User: What chemical problem does this site on a bacterial DUF5615 domain-containing protein pose for an antibody Fv?

Target: MKFKLDEHLPVELLGELWARGQDADTVADEGMAGAPDAAILPRARDDGRILITMDKGIGDVREYPPELFGGIVLVRPPTSGRKAVQEFLRPRWDALIAHAQPGKLVVVTERGLRVR

Starting design: VH: EVQLQESGPSLVKPSQTLSLTCSVTGDSVTSKLWSWIRKFPGNKLEYMGYINVLGSTYYHPSLKSRISITRDTSKNQYYLQLNSVTTEDTATYYCARGRVPYWGQGTSVTVSS VL: DIVLTQSPATLSVTPGDSVSLSCRASQSVYSSLHWYQQKSHESPRLLIKYASYRASGIPSRFSGSGSGTDFTLSINSVETEDFGMYFCQQSEDTWLTFGGGTKLEIK

Predicted starting complex, target first:
């Protein structure tokens, strides 16, 4: 599966995805820090990549219908510190990867994973 | 098989404008971030500026008044202009793709009377 | 700008020796630290990305470690083709910066 990390996600997540056989890059490495959602989502789709983000606005299906984009994974950890995000995702990668797909919204919280 | 090839003059007189071209094959100038990096005598490297995937340009503050980066999507090229050069601009200039750079071959530029 | 300080400036070794090269950042770059090799008359070649991940085609004798401000490039059993310049680069800040380099030379 191919993923693109939002600029606010720790770059250490790239290594965790690579270790699980996934292809991953980051918006931060494309010089698009601060770019609007309207630019990031089409870019991820055109790259054939599922966007992983913590931005709840991107999870609004009325504004950003997942079926018009390459797929979205919204991660909502209970705390958002750099290490806390890594620790939150480490046990959840397998489920996240298994359910992420083009045209779908996946929401990952401490309570579980939902596909919308 | 991505190839980045710099071209331009090897000798420029002080106060003139240095103009360099990066020719890109195997990738698109609109699909990646593209930058210019130079290596001074003594091996110091300096990141000069970049053009991002959206076409926005960003220049290091130390060069902002003198530098311009542009691109031509039809030729798959991007360019450096550095105005009002001095002998301190003598360096090897590299074009580079991305923020973990894939480097071009480099071109040596001497600024001398 | 984030300053990257490499040490030692020169490292003289015999082929077969194992060596470590240091890069220290003036502030945390987290894991956004990369290592390059540059031989005379060649372009820089990416060795290690994101502190510890070998680039495609890089021999397993090269490895990287560290996070935050202190990083190490290790070469196990140096080969004759390994002599040249090594430098680190950070991508955490908008403005990429580079270490001053370590020259690996034959003893």
């Amino acid at each position: 599966m191919k993923f693109k990390l939002d600029e606010h996600l720790p770059v250490e997540l790239l290594g965790e995805l690579w270790a699980r056989g996934q292809d991953a890059d980051t918006v931060a490495d494309e010089g698009m820090a601060g770019a609007p959602d309207a630019a990031i989502l089409p870019r991820a789709r055109d790259d054939g990549r599922i966007l992983i983000t913590m931005d709840k606005g991107i999870g609004d299906v009325r504004e950003y219908p997942p079926e018009l984009f390459g797929g979205i994974v919204l991660v909502r950890p209970p705390t958002s510190g750099r290490k806390a995000v890594q620790e939150f995702l480490r046990p959840r990668w397998d489920a996240l990867i298994a359910h992420a797909q083009p045209g779908k919204l996946v929401v990952v919280t401490e309570r579980g994973l939902r596909v919308r | 098989e991505v190839q980045l090839q710099e071209s331009g003059p090897s000798l420029v007189k002080p106060s003139q404008t240095l103009s360099l071209t990066c020719s890109v094959t195997g990738d698109s100038v609109t699909s990646k971030l593209w930058s210019w990096i130079r290596k001074f005598p003594g091996n110091k490297l300096e990141y000069m500026g970049y053009i991002n995937v959206l076409g926005s340009t960003y220049y290091h503050p130390s060069l902002k008044s003198r530098i311009s980066i542009t691109r031509d999507t039809s030729k798959n090229q991007y360019y450096l202009q550095l105005n009002s050069v001095t002998t301190e601009d003598t360096a090897t200039y590299y074009c580079a793709r991305g923020r973990v750079p894939y480097w071009g071959q480099g071109t040596s530029v001497t600024v001398s009377s | 700008d984030i300053v990257l300080t490499q040490s030692p400036a020169t490292l003289s070794v015999t082929p077969g020796d194992s060596v470590s090269l240091s890069c220290r950042a003036s502030q945390s770059v987290y894991s956004s630290l990369h290592w390059y090799q540059q031989k005379s008359h060649e372009s820089p070649r990416l060795l290690i990305k994101y502190a510890s991940y070998r680039a495609s085609g890089i021999p397993s004798r090269f490895s990287g470690s560290g996070s935050g401000t202190d990083f190490t490039l290790s070469i196990n059993s140096v080969e004759t083709e390994d002599f040249g310049m090594y430098f680190c680069q950070q991508s955490e800040d908008t403005w990429l910066t580079f270490g001053g380099g370590t020259k690996l030379e034959i003893k």

Expert: The binder has to cover nonpolar surface while accommodating the charges around it. The target offers a helical patch at V11, L14 and W18, acidic E12, D29 and E30, a loop at G31 and M32, and basic R43.

Structures and outcomes here are computed, not measured, so each change in binding reflects how a predictive model rates that variant's interface. Binder residues carry HC (heavy chain) or LC (light chain), numbered sequentially along each chain; unlabelled residues are the target's. Each candidate is made from, and compared with, the template, the best design so far.

User: How does HC L33→V / LC Y53→W fare?

Expert: It ranks higher and becomes the template. The shorter HC V33 still rests against E30. In CDR-L2, LC W53 keeps tyrosine's contacts with G15 and W18 and also reaches A19. The broader ring may cover this helix better, though either mutation could account for the gain.

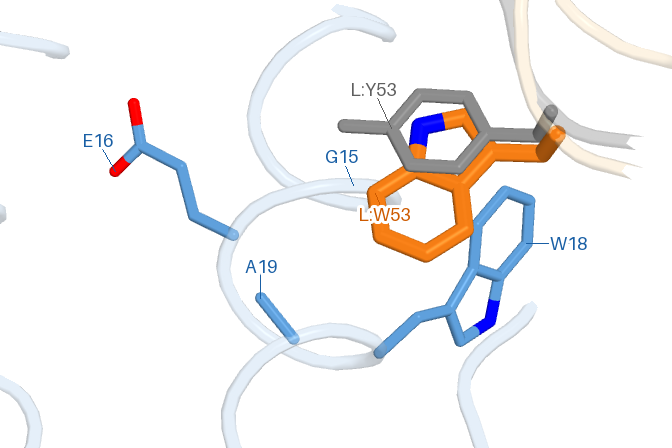
LC Y53→W beside G15, W18 and A19, with the old side chain gray, the new one orange and target residues blue. Here and below, any dashes link polar atoms that lie close in one sampled model; the text counts only contacts that most of the models share.

User: What about HC V53→Q / LC W53→I?

Expert: That scores far below the template. HC V53, in CDR-H2, lies against E30, M32 and R43. Glutamine makes that position polar, while isoleucine removes the ring facing W18. The candidate cannot be docked reliably, so its new contacts are unknown.

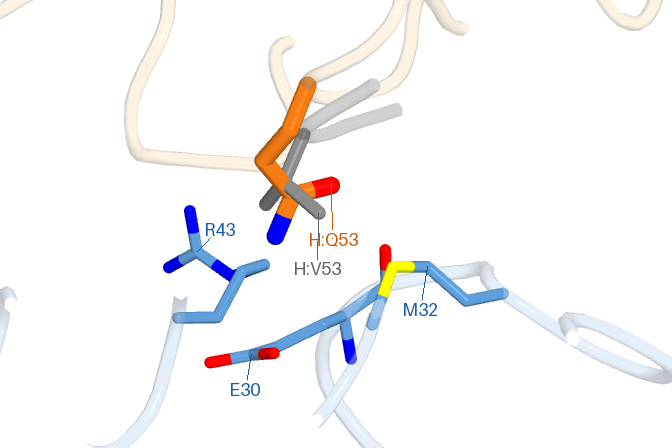
HC V53→Q near E30, M32 and R43, laid onto the template's pose.

User: And HC N52→T / LC Y50→W?

Expert: It comes out far behind in the prediction, with no dependable placement. HC N52 hydrogen-bonds to the G31 backbone, and LC Y50 bonds to D29 while covering V11, L14 and W18. Shorter threonine and hydroxyl-free tryptophan may each forfeit a bond.

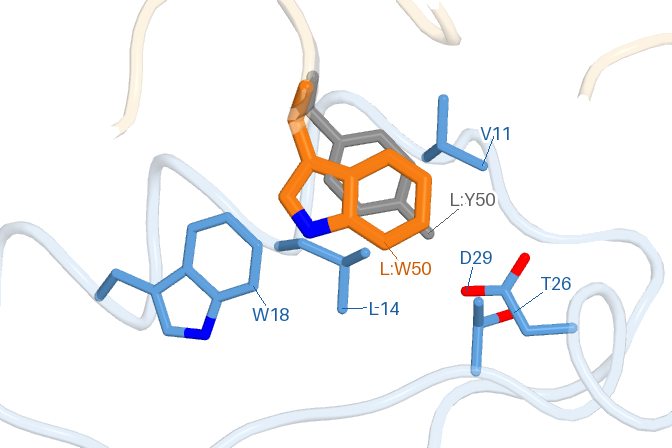
LC Y50→W among V11, L14, W18 and D29, overlaid on the template's pose.

User: What does HC V33→F / HC N52→V do?

Expert: The pair is computed to be strongly unfavorable. Phenylalanine adds bulk beside E30, and valine has no side-chain group to bond with G31. Either could unsettle the fit along this loop, but the pose is too uncertain to tell.

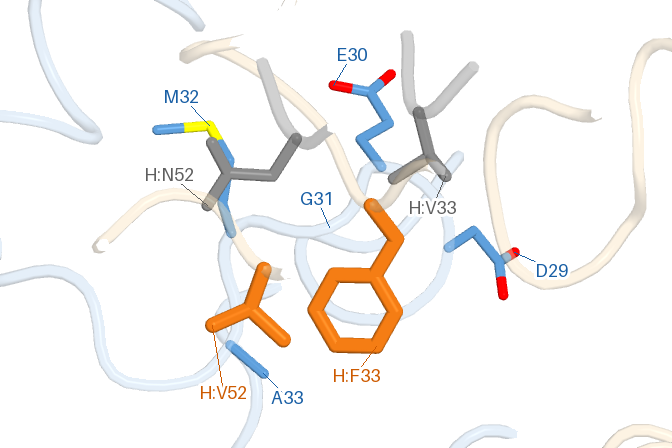
HC V33→F / HC N52→V alongside E30, G31 and M32.

User: How about HC V53→I / LC W53→Y?

Expert: This candidate ranks far lower, without a trustworthy pose. Tyrosine already contacted G15 and W18 in the starting design, which casts some suspicion on isoleucine beside M32 and R43. Still, the old contacts do not explain so large a drop.

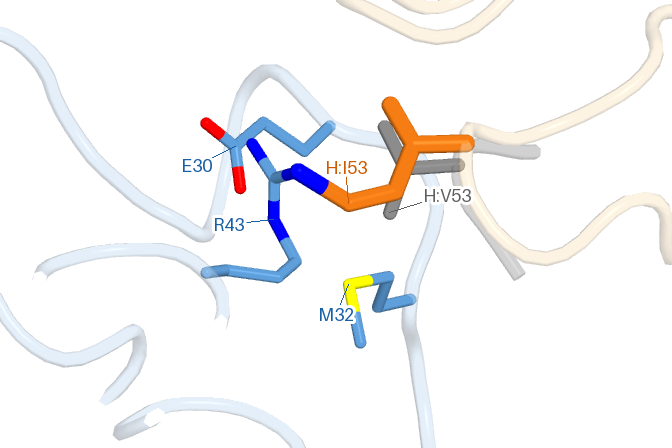
HC V53→I next to E30, M32 and R43.

User: What happens with HC V33→Q / LC S31→M?

Expert: It scores far below the template, and its placement is unresolved. Glutamine puts a longer, polar group against E30. Methionine replaces the CDR-L1 hydroxyl that bonds to E12 with a greasy chain, plausibly a poor neighbor for a carboxylate.

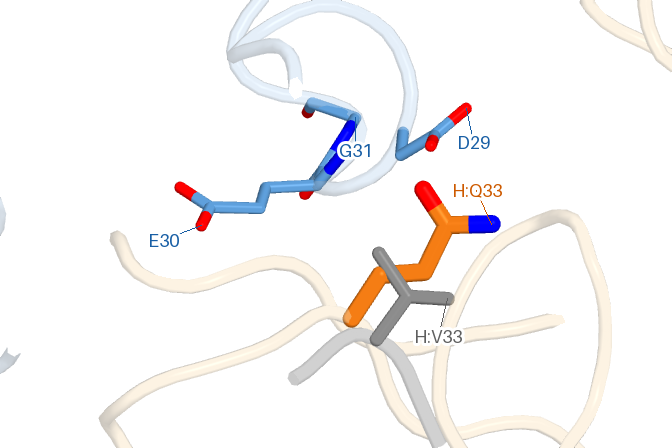
HC V33→Q by D29, E30 and G31.

User: And LC Y30→L / LC K49→Q?

Expert: The prediction puts it far behind. LC Y30 lies against R82, where an aromatic face can suit arginine, and the framework residue LC K49 meets W18. The mutations remove the ring and the charge, so cation–aromatic attraction may be lost, though no reliable pose confirms it.

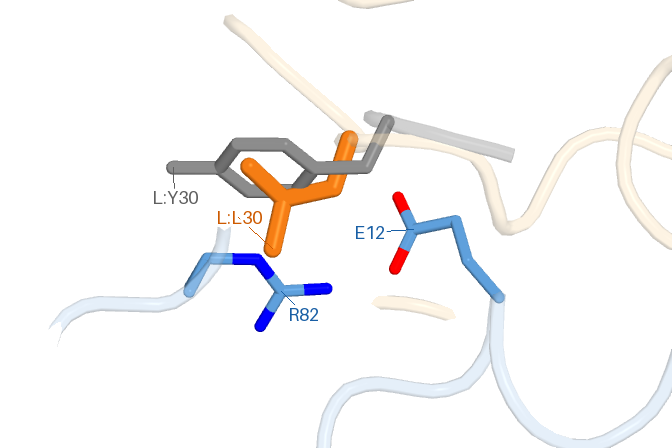
LC Y30→L near E12 and R82.

User: Where does HC V53→D / LC Y50→A land?

Expert: It ranks far lower and finds no convincing orientation. Aspartate brings negative charge toward E30. Alanine removes both the ring covering V11, L14 and W18 and the hydroxyl that bonds to D29. Either could be costly.

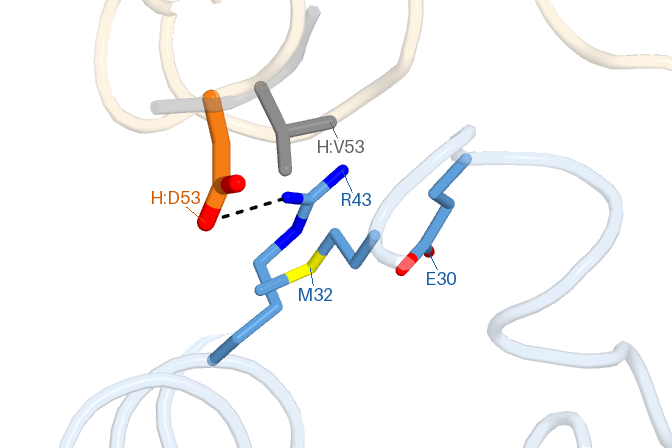
HC V53→D beside E30, M32 and R43.

User: What of HC N52→F / LC K49→I?

Expert: It is computed to be highly unfavorable, with uncertain docking. Phenylalanine cannot supply asparagine's bond to G31, and isoleucine offers W18 a shorter, uncharged partner. All three replacements of HC N52 accompany large losses, but each has a second mutation alongside.

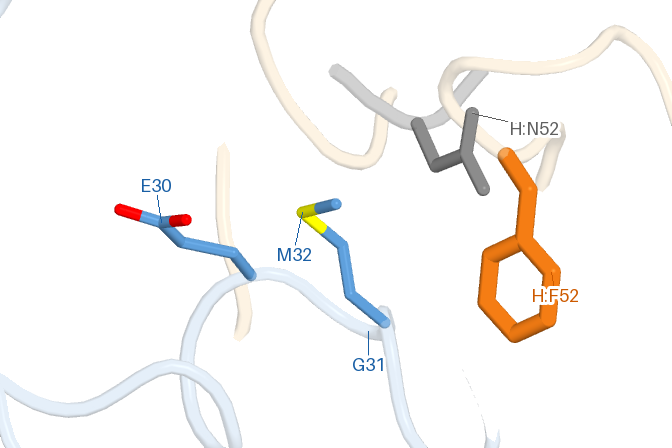
HC N52→F near E30, G31 and M32.

User: How does HC Y58→R / LC S31→F compare?

Expert: It scores far below the template, and no pose is well defined. HC Y58 has no consistent target contact, whereas LC S31 bonds to E12. Crowding E12 with phenylalanine is the more direct explanation, although the added arginine may contribute.

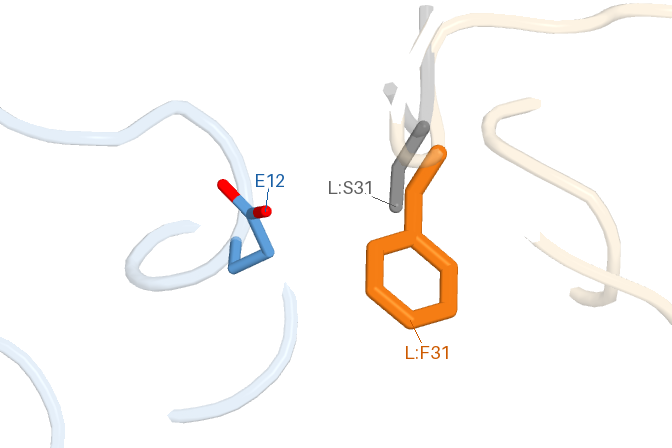
LC S31→F facing E12.

User: And HC L54→F / LC Y50→S?

Expert: This one comes out far behind in the prediction, its arrangement unclear. Phenylalanine enlarges the side chain against M32. Serine keeps a hydroxyl, but is probably too short to reach D29 or cover the nonpolar patch.

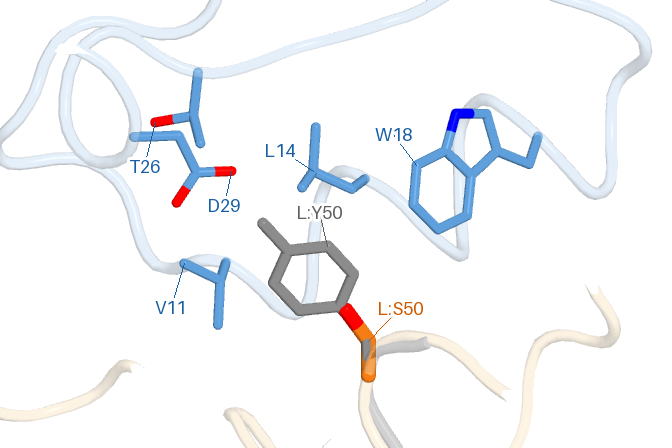
LC Y50→S with V11, L14, W18 and D29, superimposed on the template's pose.

User: What about LC S32→G / LC S91→V?

Expert: It ranks far lower and cannot be placed with confidence. LC S32 only grazes V11, and LC S91, in CDR-L3, has no lasting target contact. Direct contacts don't explain the loss; these serines may support the loops' shapes.

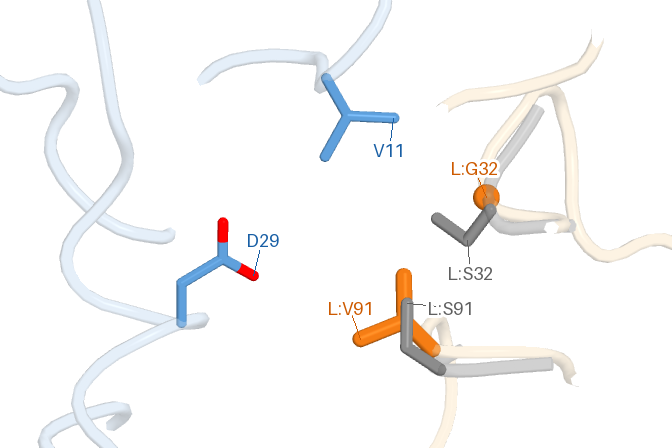
LC S32→G / LC S91→V in the vicinity of V11 and D29.

User: How does HC S31→E / HC L54→I do?

Expert: It scores below the template. HC E31 retains the backbone hydrogen bond to R43 but gains no salt bridge, and HC I54 still meets M32. With the same partners before and after, the cause is unclear.

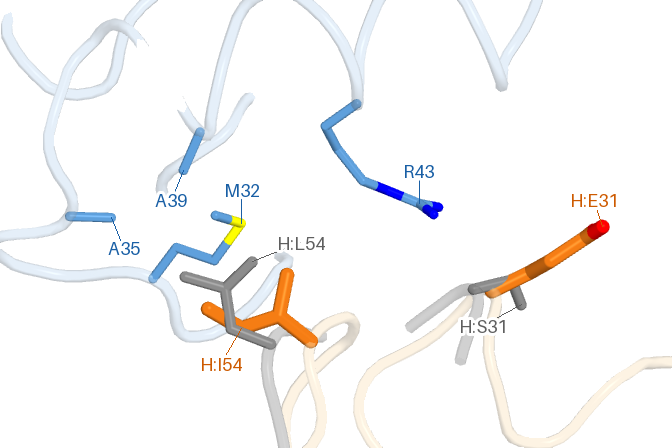
HC L54→I / HC S31→E near M32, A39 and R43.

User: What does HC V53→R / LC S31→A give?

Expert: It comes out ahead in the prediction and is the new template. HC R53 forms salt bridges with E30 and D47, losing valine's M32 contact and approaching the like charges of K4 and R43. HC Y50 now contacts G31. LC A31 still touches E12 but no longer hydrogen-bonds to it. The salt bridges plausibly outweigh these costs, though neither mutation is tested alone.

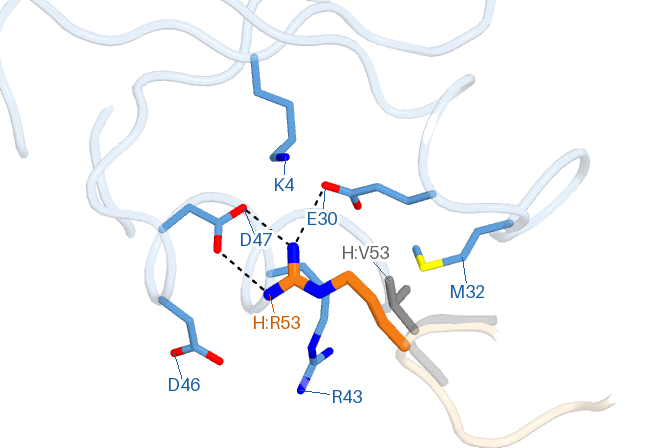
HC V53→R among K4, E30, M32, R43 and D47.

User: And HC Y58→N / LC A31→S?

Expert: It ranks higher, and both mutations carry into the template. The restored LC S31 hydrogen-bonds to E12 through both side chain and backbone. HC N58 gives up tyrosine's faint brush with G31, while HC R53 picks up M32. The bonds to E12 are a likely source of the gain, but HC N58 may help indirectly.

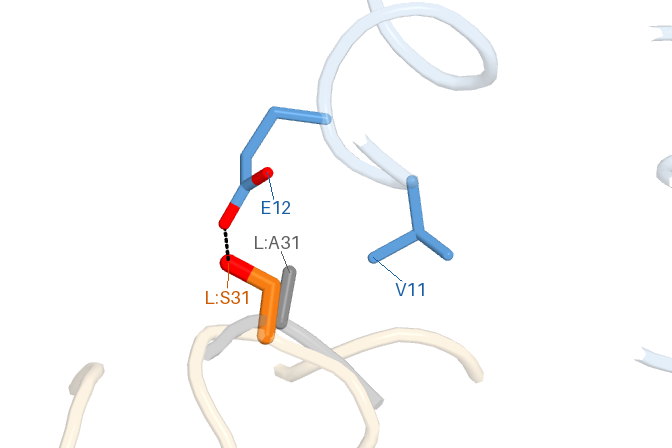
LC A31→S beside V11 and E12.

User: What happens with HC Y50→A / HC R53→D?

Expert: The candidate scores far below the template and has no reliable pose. Alanine removes the ring against G31. Aspartate reverses the charge that pairs with E30 and D47, probably turning attraction into repulsion.

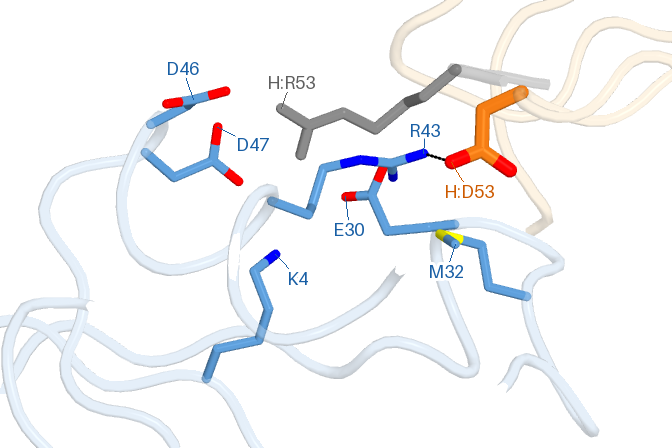
HC R53→D amid K4, E30, R43 and D47.

User: Which design is best overall?

Expert: The one carrying HC L33→V / HC V53→R / HC Y58→N / LC Y53→W. It ranks far higher than the start, with a confidently predicted interface.

Final design: VH: EVQLQESGPSLVKPSQTLSLTCSVTGDSVTSKVWSWIRKFPGNKLEYMGYINRLGSTNYHPSLKSRISITRDTSKNQYYLQLNSVTTEDTATYYCARGRVPYWGQGTSVTVSS VL: DIVLTQSPATLSVTPGDSVSLSCRASQSVYSSLHWYQQKSHESPRLLIKYASWRASGIPSRFSGSGSGTDFTLSINSVETEDFGMYFCQQSEDTWLTFGGGTKLEIK

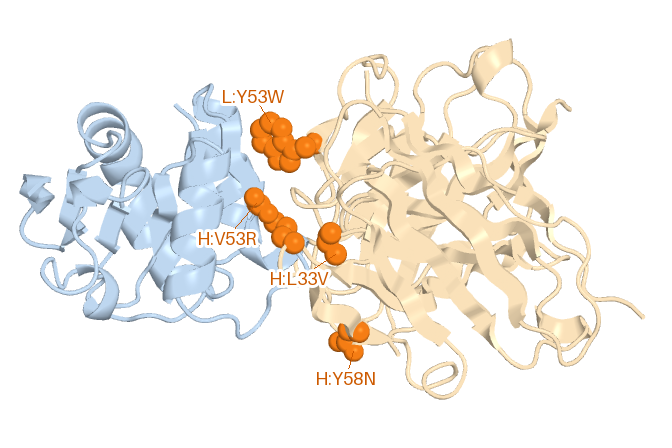
The whole final complex, with the target pale blue, the binder pale orange and side chains that differ from the start as orange spheres.

User: So what does this target want from a binder?

Expert: On the light chain, the predictions favor aromatic cover for the helical patch: LC W53 over G15, W18 and A19, and LC Y50 over V11, L14 and W18, its hydroxyl bonded to D29. Small, polar LC S31 suits E12, while LC Y30 and LC K49 provide cation–aromatic pairings with R82 and W18.

On the heavy chain, they favor a long, positive side chain at HC R53 to bridge E30 and D47. HC N52 and HC R99 hydrogen-bond to the backbone at G31 and A28, though the latter is never varied. Compact HC V33 sits against E30, HC Y50 against G31, and nonpolar HC L54 against M32 and A39.

The predictions argue against an acid in place of HC R53, bulk at LC S31 or HC V33, and replacing HC N52 or LC Y50. Even residues with little target contact, such as LC S32 and LC S91, deserve caution. Because every candidate pairs two mutations, these preferences remain inferences.